The target was the molybdopterin synthase sulfur carrier subunit from Apocrita.

Target sequence: MDKINTEVKITILFFAKARELTGHKEYKIYVPREISSVDLLDKIVHTFKLESIHNQIILSVNEEFVIPNSTLVLTEKDKIAVIPPLSGA

Starting minibinder: NDYELIVDILVDFDDVSESSEILVASVRLRPKTKKKKLYAQLEIRFENGTFNAELMLINLKTGEEYTDPDDDLSKDSARILFNSFKSALERLQ

Modelled complex:
């Protein structure tokens, strides 16, 4: 009951190395509707075993780069992109 | 501003249909000064009925290269990847 009101089912898209490591192009998961960018990344990394690239992942929400240490308010229509390393950044 | 961002959208993602191979869009980040060492590029191509992407990063000081292809993308996935990566590069500009 509380889980349904506080969580949202979002679509995660995995690209390139992230797709290779997870074996998925797309996966839907439940996450807290209000979540920090750090916590969202941690949840994705743990859920999909992406620890090897954790510090190098670029996240986007609906085609916009996620600013580090930001708070996100998510909806079921949101698409989260997991894009592998931007080295040198 | 030490970086130049070059965005080329050559064909609308929605208008690719019958080409045997075509470059659809690219985004490139390259230094404007010798202080900066990063070159970054994402190319989106349409070939054989599907979209393909190639990410390339070069450390211009050391010559180290990273390339990461992504094949068999849907139109929507290719658009999402392109715009997401472009957004990330805009932050470095």

All structures here were predicted, and every binding outcome was computed from them rather than measured.

The first round made p.Ile80Lys in the starting design, our initial template. Ile80, on the binder's helix, lay against target Leu13, Phe15 and Glu63. The binder bearing it was predicted to stick far worse than the template. No reliable docking emerged, probably because a charge suited the greasy Leu13 and Phe15 patch poorly.

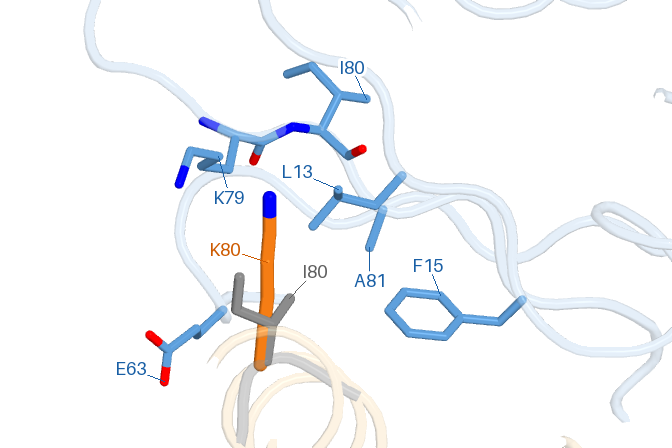
p.Ile80Lys overlaid on the template's pose near target Leu13, Phe15 and Glu63, with the old side chain gray, the new one orange and target residues blue. Each close-up shows one of several predicted models, with close polar atoms joined by dashes; the description keeps to bonds found in a majority of the models.

Next came p.Ser77Tyr, at a helix serine touching target Phe15. Predicted affinity fell sharply. The binder could not be placed with confidence, perhaps because a rigid aromatic ring found no room there.

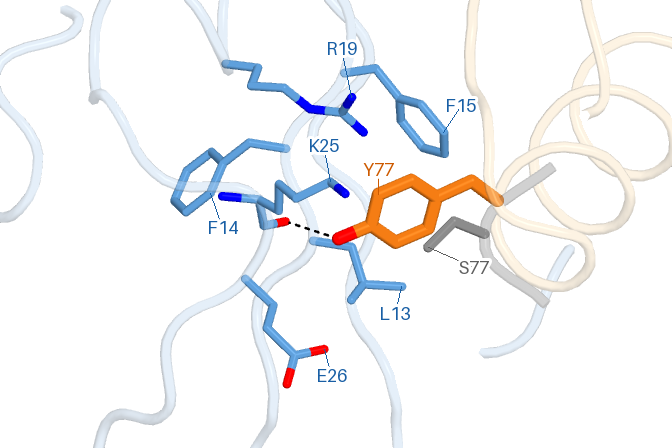
p.Ser77Tyr beside target Phe15, Arg19 and Lys25.

Round three, p.Ser87Ala, changed a helix residue that rested on target Glu64 and hydrogen-bonded to the Phe65 backbone. When it was modeled, the complex was greatly destabilized. No convincing arrangement remained, suggesting that the hydroxyl had helped hold the helix in register.

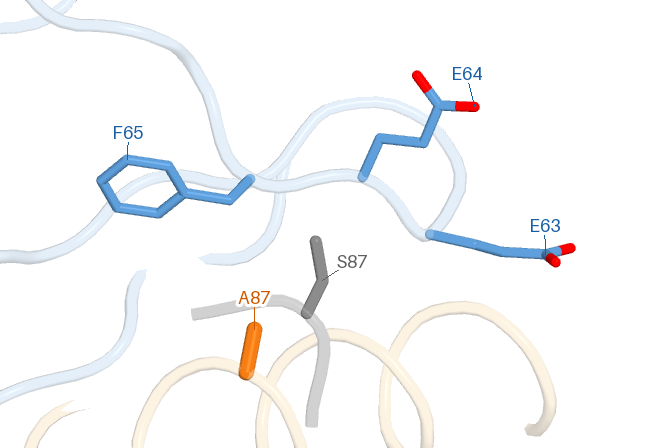
p.Ser87Ala with target Glu63, Glu64 and Phe65.

In p.Leu81Phe, the residue replaced was a helix leucine lying on target Phe15 and Ile83. Put simply, the substitution made the binder stick more tightly in the prediction. Phe81 kept both partners, and binder Asp70 gained packing against target Arg19. The larger ring plausibly filled this hydrophobic spot more fully. This variant became the template.

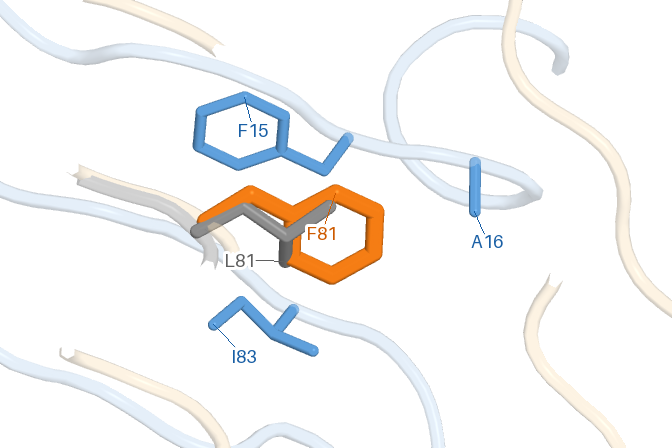
p.Leu81Phe among target Phe15, Ala16 and Ile83.

Round five tried p.Leu73Ala on the binder's fifth strand, where the leucine also met target Phe15. For this variant, expected binding was far weaker than the template's. It had no dependable pose; a methyl group was presumably too short to cover the ring.

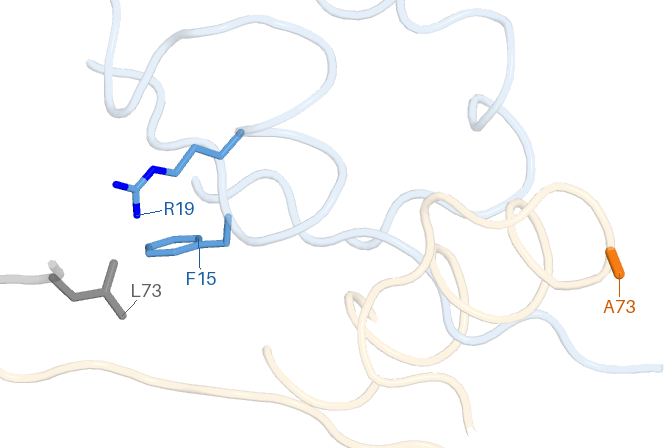
p.Leu73Ala overlaid on the template's pose, with target Phe15 and Arg19.

Next door, p.Asp72Ile replaced an aspartate whose backbone hydrogen-bonded to target Lys25. The result was a much looser predicted binder than the template, with no settled position on the target. A backbone bond needs no particular side chain, but the branched, hydrophobic isoleucine may have disfavored the local conformation that presented it.

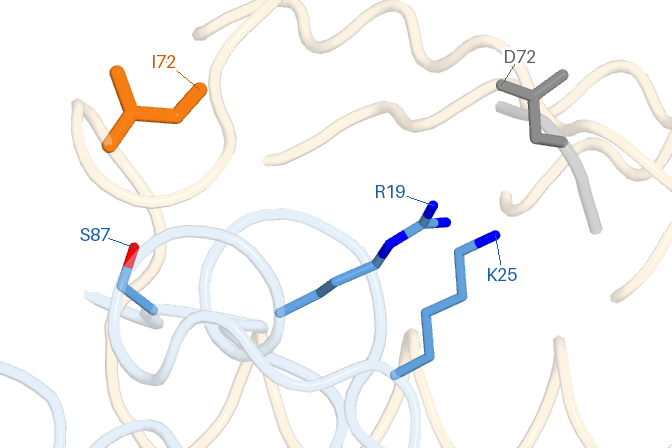
p.Asp72Ile superimposed on the template's pose near target Arg19 and Lys25.

Back on the helix, p.Ser84Glu altered the serine that hydrogen-bonded to target Ser60. The binder carrying it was predicted to hold on far less well than the template. Its placement became uncertain, likely because a long, charged side chain could not be accommodated where a small hydroxyl had fitted.

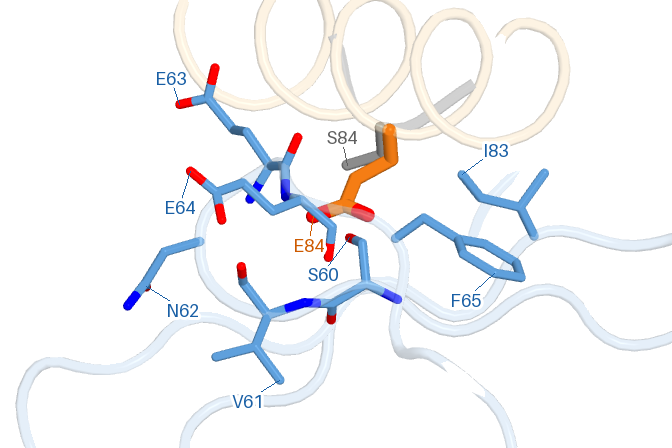
p.Ser84Glu overlaid on the template's pose amid target Ser60, Glu63, Phe65 and Ile83.

Round eight combined p.Leu57Gln + p.Ser84Ala + p.Ala88Glu. Binder Leu57, on the fourth strand, had touched target Leu86, Ser84 had bonded to target Ser60, and Ala88 had nestled against target Ile58 and Phe65. Computed affinity dropped steeply, and no trustworthy complex emerged. Losing the hydroxyl or pressing a charge onto a hydrophobic surface could each have hurt, but the three effects could not be separated.

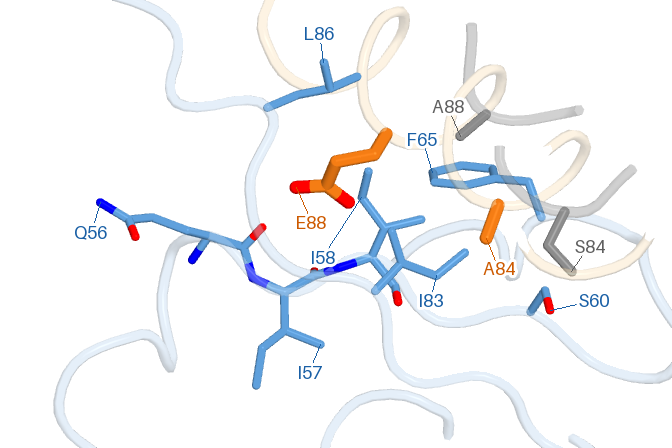
p.Ser84Ala + p.Ala88Glu superimposed on the template's pose, with target Ile58, Ser60 and Phe65.

Then came p.Asp68Arg + p.Leu73Ile + p.Arg79Gln. On the fifth strand, Asp68 had contacted target Ala16 and Lys17, bonding to the latter's backbone, and Leu73 had covered target Phe15; Arg79, on the helix, only grazed target Glu63. Once modeled, the complex was destabilized. Arg68 kept target Ala16 and formed a salt bridge with Glu20, while binder Tyr66 took over the backbone bond. Gln79 still just brushed target Glu63, and Ile73 scarcely reached target Arg19. Neither Ile73 nor binder Ile80 now lay on target Phe15, and binder Ser87 lost its packing against target Phe65. The lost packing may have outweighed the new polar contacts, though no single substitution could be blamed.

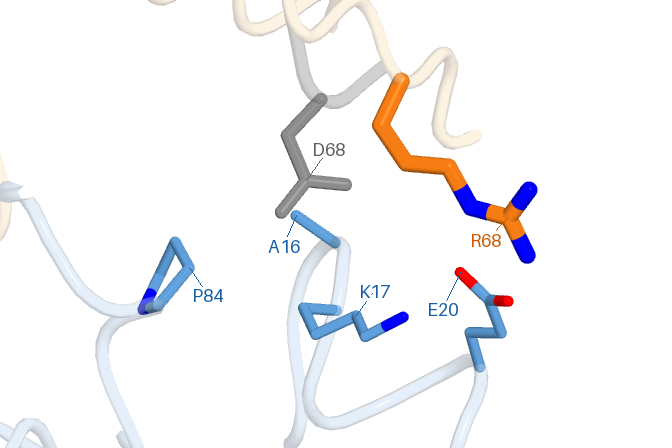
p.Asp68Arg with target Ala16, Lys17 and Glu20.

Round ten made p.Ala88Asp, at the helix alanine facing target Ile58 and Phe65. In short, the binder was predicted to stick much less tightly. The pose shifted, Asp88 retained only Ile58, and binder Ser87 no longer leaned on target Phe65. A carboxylate was probably too costly to strip of water against this nonpolar surface.

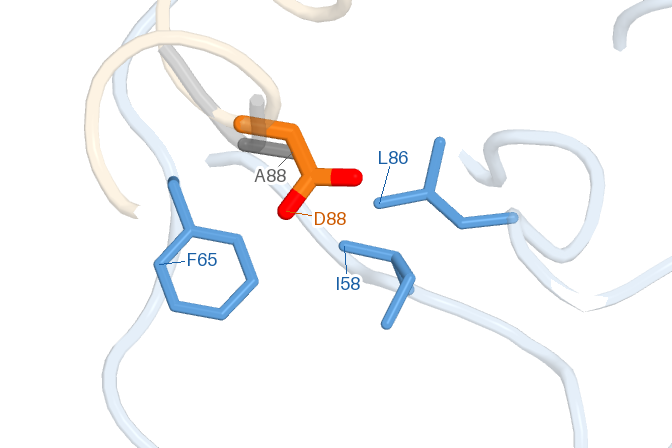
p.Ala88Asp near target Ile58, Phe65 and Leu86.

With p.Leu73Phe, a ring replaced the strand leucine that sat on target Phe15. Binding was expected to be far weaker than the template's. Phe73 still reached Phe15, but binder Asp68 and Asp70 lost their bonds to the target backbone at Lys17 and Ala16, and binder Ala88 left target Phe65. The extra bulk seemed to disturb the strand's fit; taken with the alanine and isoleucine variants, this suggested a need for leucine's particular shape.

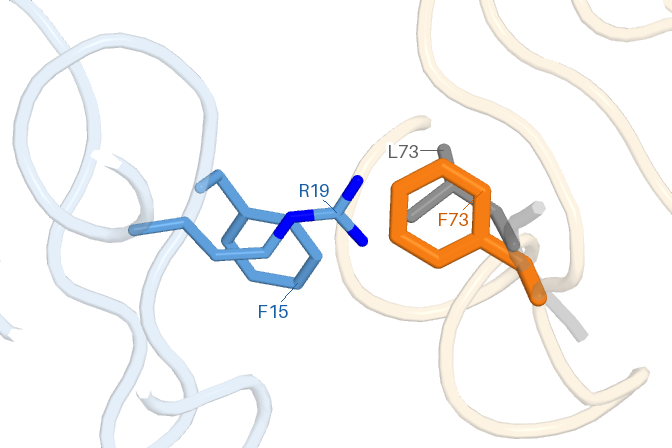
p.Leu73Phe beside target Phe15 and Arg19.

Round twelve, p.Ser84Val, revisited the hydrogen-bond partner of target Ser60. This gave a far looser binder than the template in the calculation. Valine touched target Ser60, Glu63, Phe65 and Ile83 but had no hydroxyl to offer. The binder's strand also rearranged: Asp68, Asp70 and Asp72 lost their hydrogen bonds to target Lys17, Ala16 and Lys25, respectively. Asp68 instead bonded to the target's Ala16 backbone and paired with Arg19, while Asp70 paired with Lys25. Those contacts apparently could not make up for the fit that serine allowed.

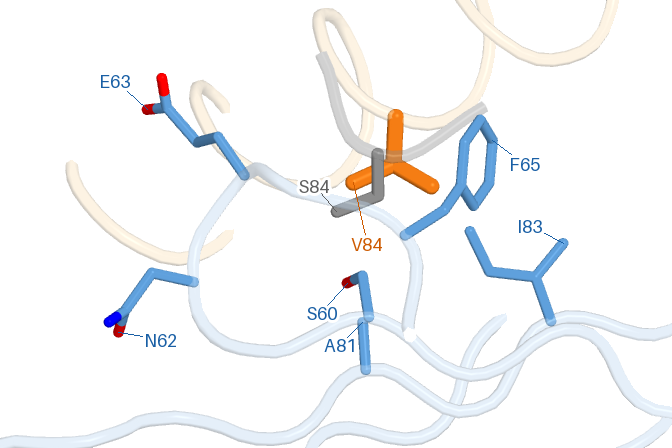
p.Ser84Val among target Ser60, Glu63, Phe65 and Ile83.

The substitution p.Asp71Glu lengthened a strand residue whose backbone bonded to target Arg19. This binder was predicted to stick about as well as the template, which was kept. Glu71 lost that bond and only skimmed target Lys25, so the position probably contributed little.

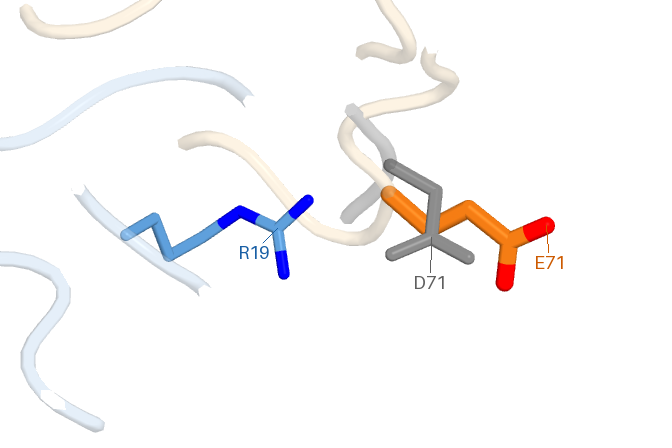
p.Asp71Glu next to target Arg19.

Near the helix's end, p.Arg91His replaced an arginine lying across target Phe65 and Ile67. Predicted affinity improved, and the variant became the template. His91 touched Phe65 alone, so the contacts did not explain the gain, although a compact ring may have been easier to immobilize than a long, flexible chain.

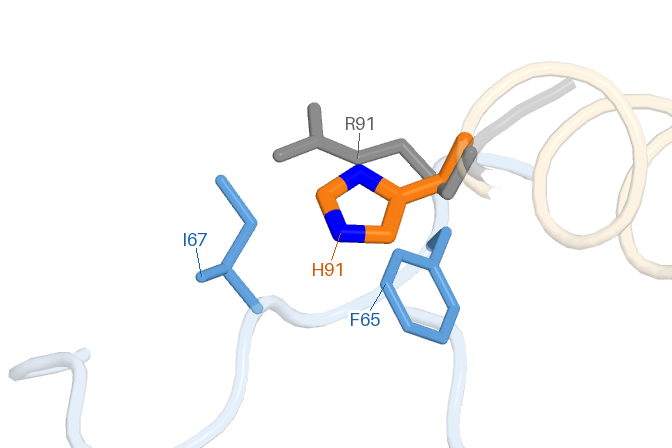
p.Arg91His with target Phe65 and Ile67.

Round fifteen brought p.Leu57Gly + p.Asp72Gly + p.Ser77Glu. Binder Leu57 had rested on target Leu86, Asp72 had held target Lys25 through both its backbone and a salt bridge, and Ser77 by now hardly met target Phe15. When the set was modeled, the complex was stabilized, and all three were carried forward. Gly72 preserved the backbone bond, while Glu77 took over the salt bridge. Gly57 made only glancing contact with target Leu86, which left binder Leu92 and settled against binder Ala40 and Tyr66, the tyrosine also bonding to its backbone. Making room for Leu86 and relocating the acid may both have helped, but neither was tested alone.

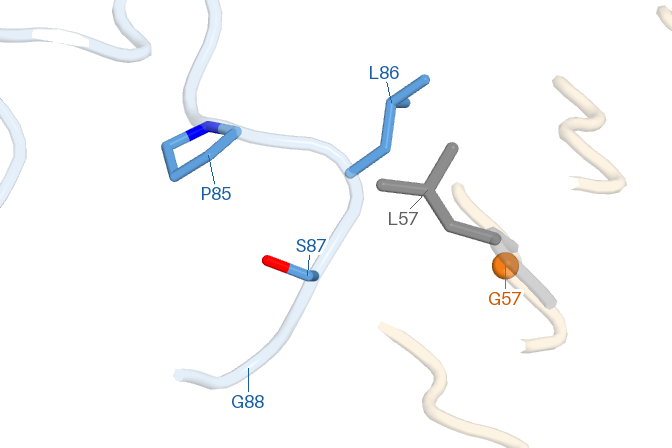
p.Leu57Gly near target Pro85, Leu86 and Ser87.

Round sixteen tried p.Phe81Gln, at the helix ring seated on target Phe15 and Ile83. Simply put, predicted binding became much less tight. Gln81 kept only Phe15, and binder Phe85 lost target Ile83 and Leu86. A polar amide presumably could not support the hydrophobic cluster as leucine or phenylalanine had, and the template stayed unchanged.

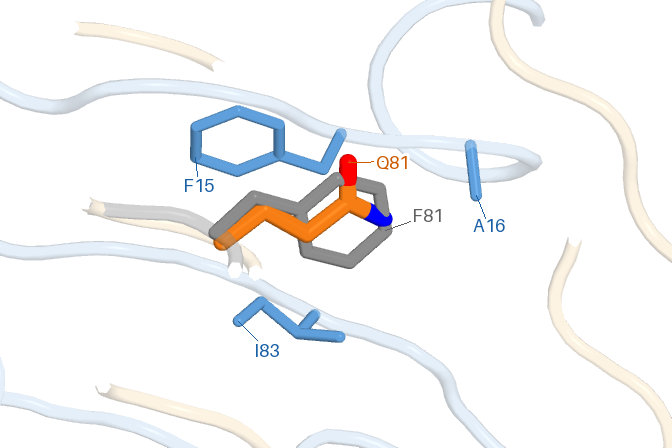
p.Phe81Gln with target Phe15, Ala16 and Ile83.

The best design overall carried p.Leu57Gly + p.Asp72Gly + p.Ser77Glu + p.Leu81Phe + p.Arg91His. Its interface was confidently modeled, and it was predicted to bind far better than the start.

Final sequence: NDYELIVDILVDFDDVSESSEILVASVRLRPKTKKKKLYAQLEIRFENGTFNAELMGINLKTGEEYTDPDDGLSKDEARIFFNSFKSALEHLQ

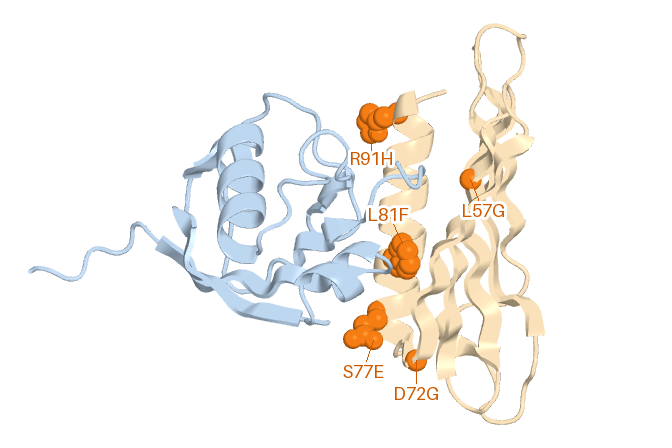
The whole final complex, with the target pale blue, the binder pale orange and side chains that differ from the start as orange spheres.

Taken together, the predictions favored a binder that covered target Leu13, Phe15 and Ile83 with well-fitted hydrophobic side chains: leucine at binder position 73, isoleucine at 80 and phenylalanine at 81. Along target Ile58, Ser60 and Phe65 they favored small helix residues, namely hydrogen-bonding serines at 84 and 87 and alanine at 88, followed by histidine rather than arginine at 91. On the polar edge, the best model kept binder Asp68 and Asp70 bonded to the target backbone, with acids facing target Arg19 and Lys25. Glycines at 57 and 72 and glutamate at 77 were supported only as a set. The changes to avoid, by these predictions, were a charge at 80, 84 or 88, valine at 84, loss of the hydroxyl at 87, a polar residue at 81, resizing Leu73, isoleucine at 72 and tyrosine at 77.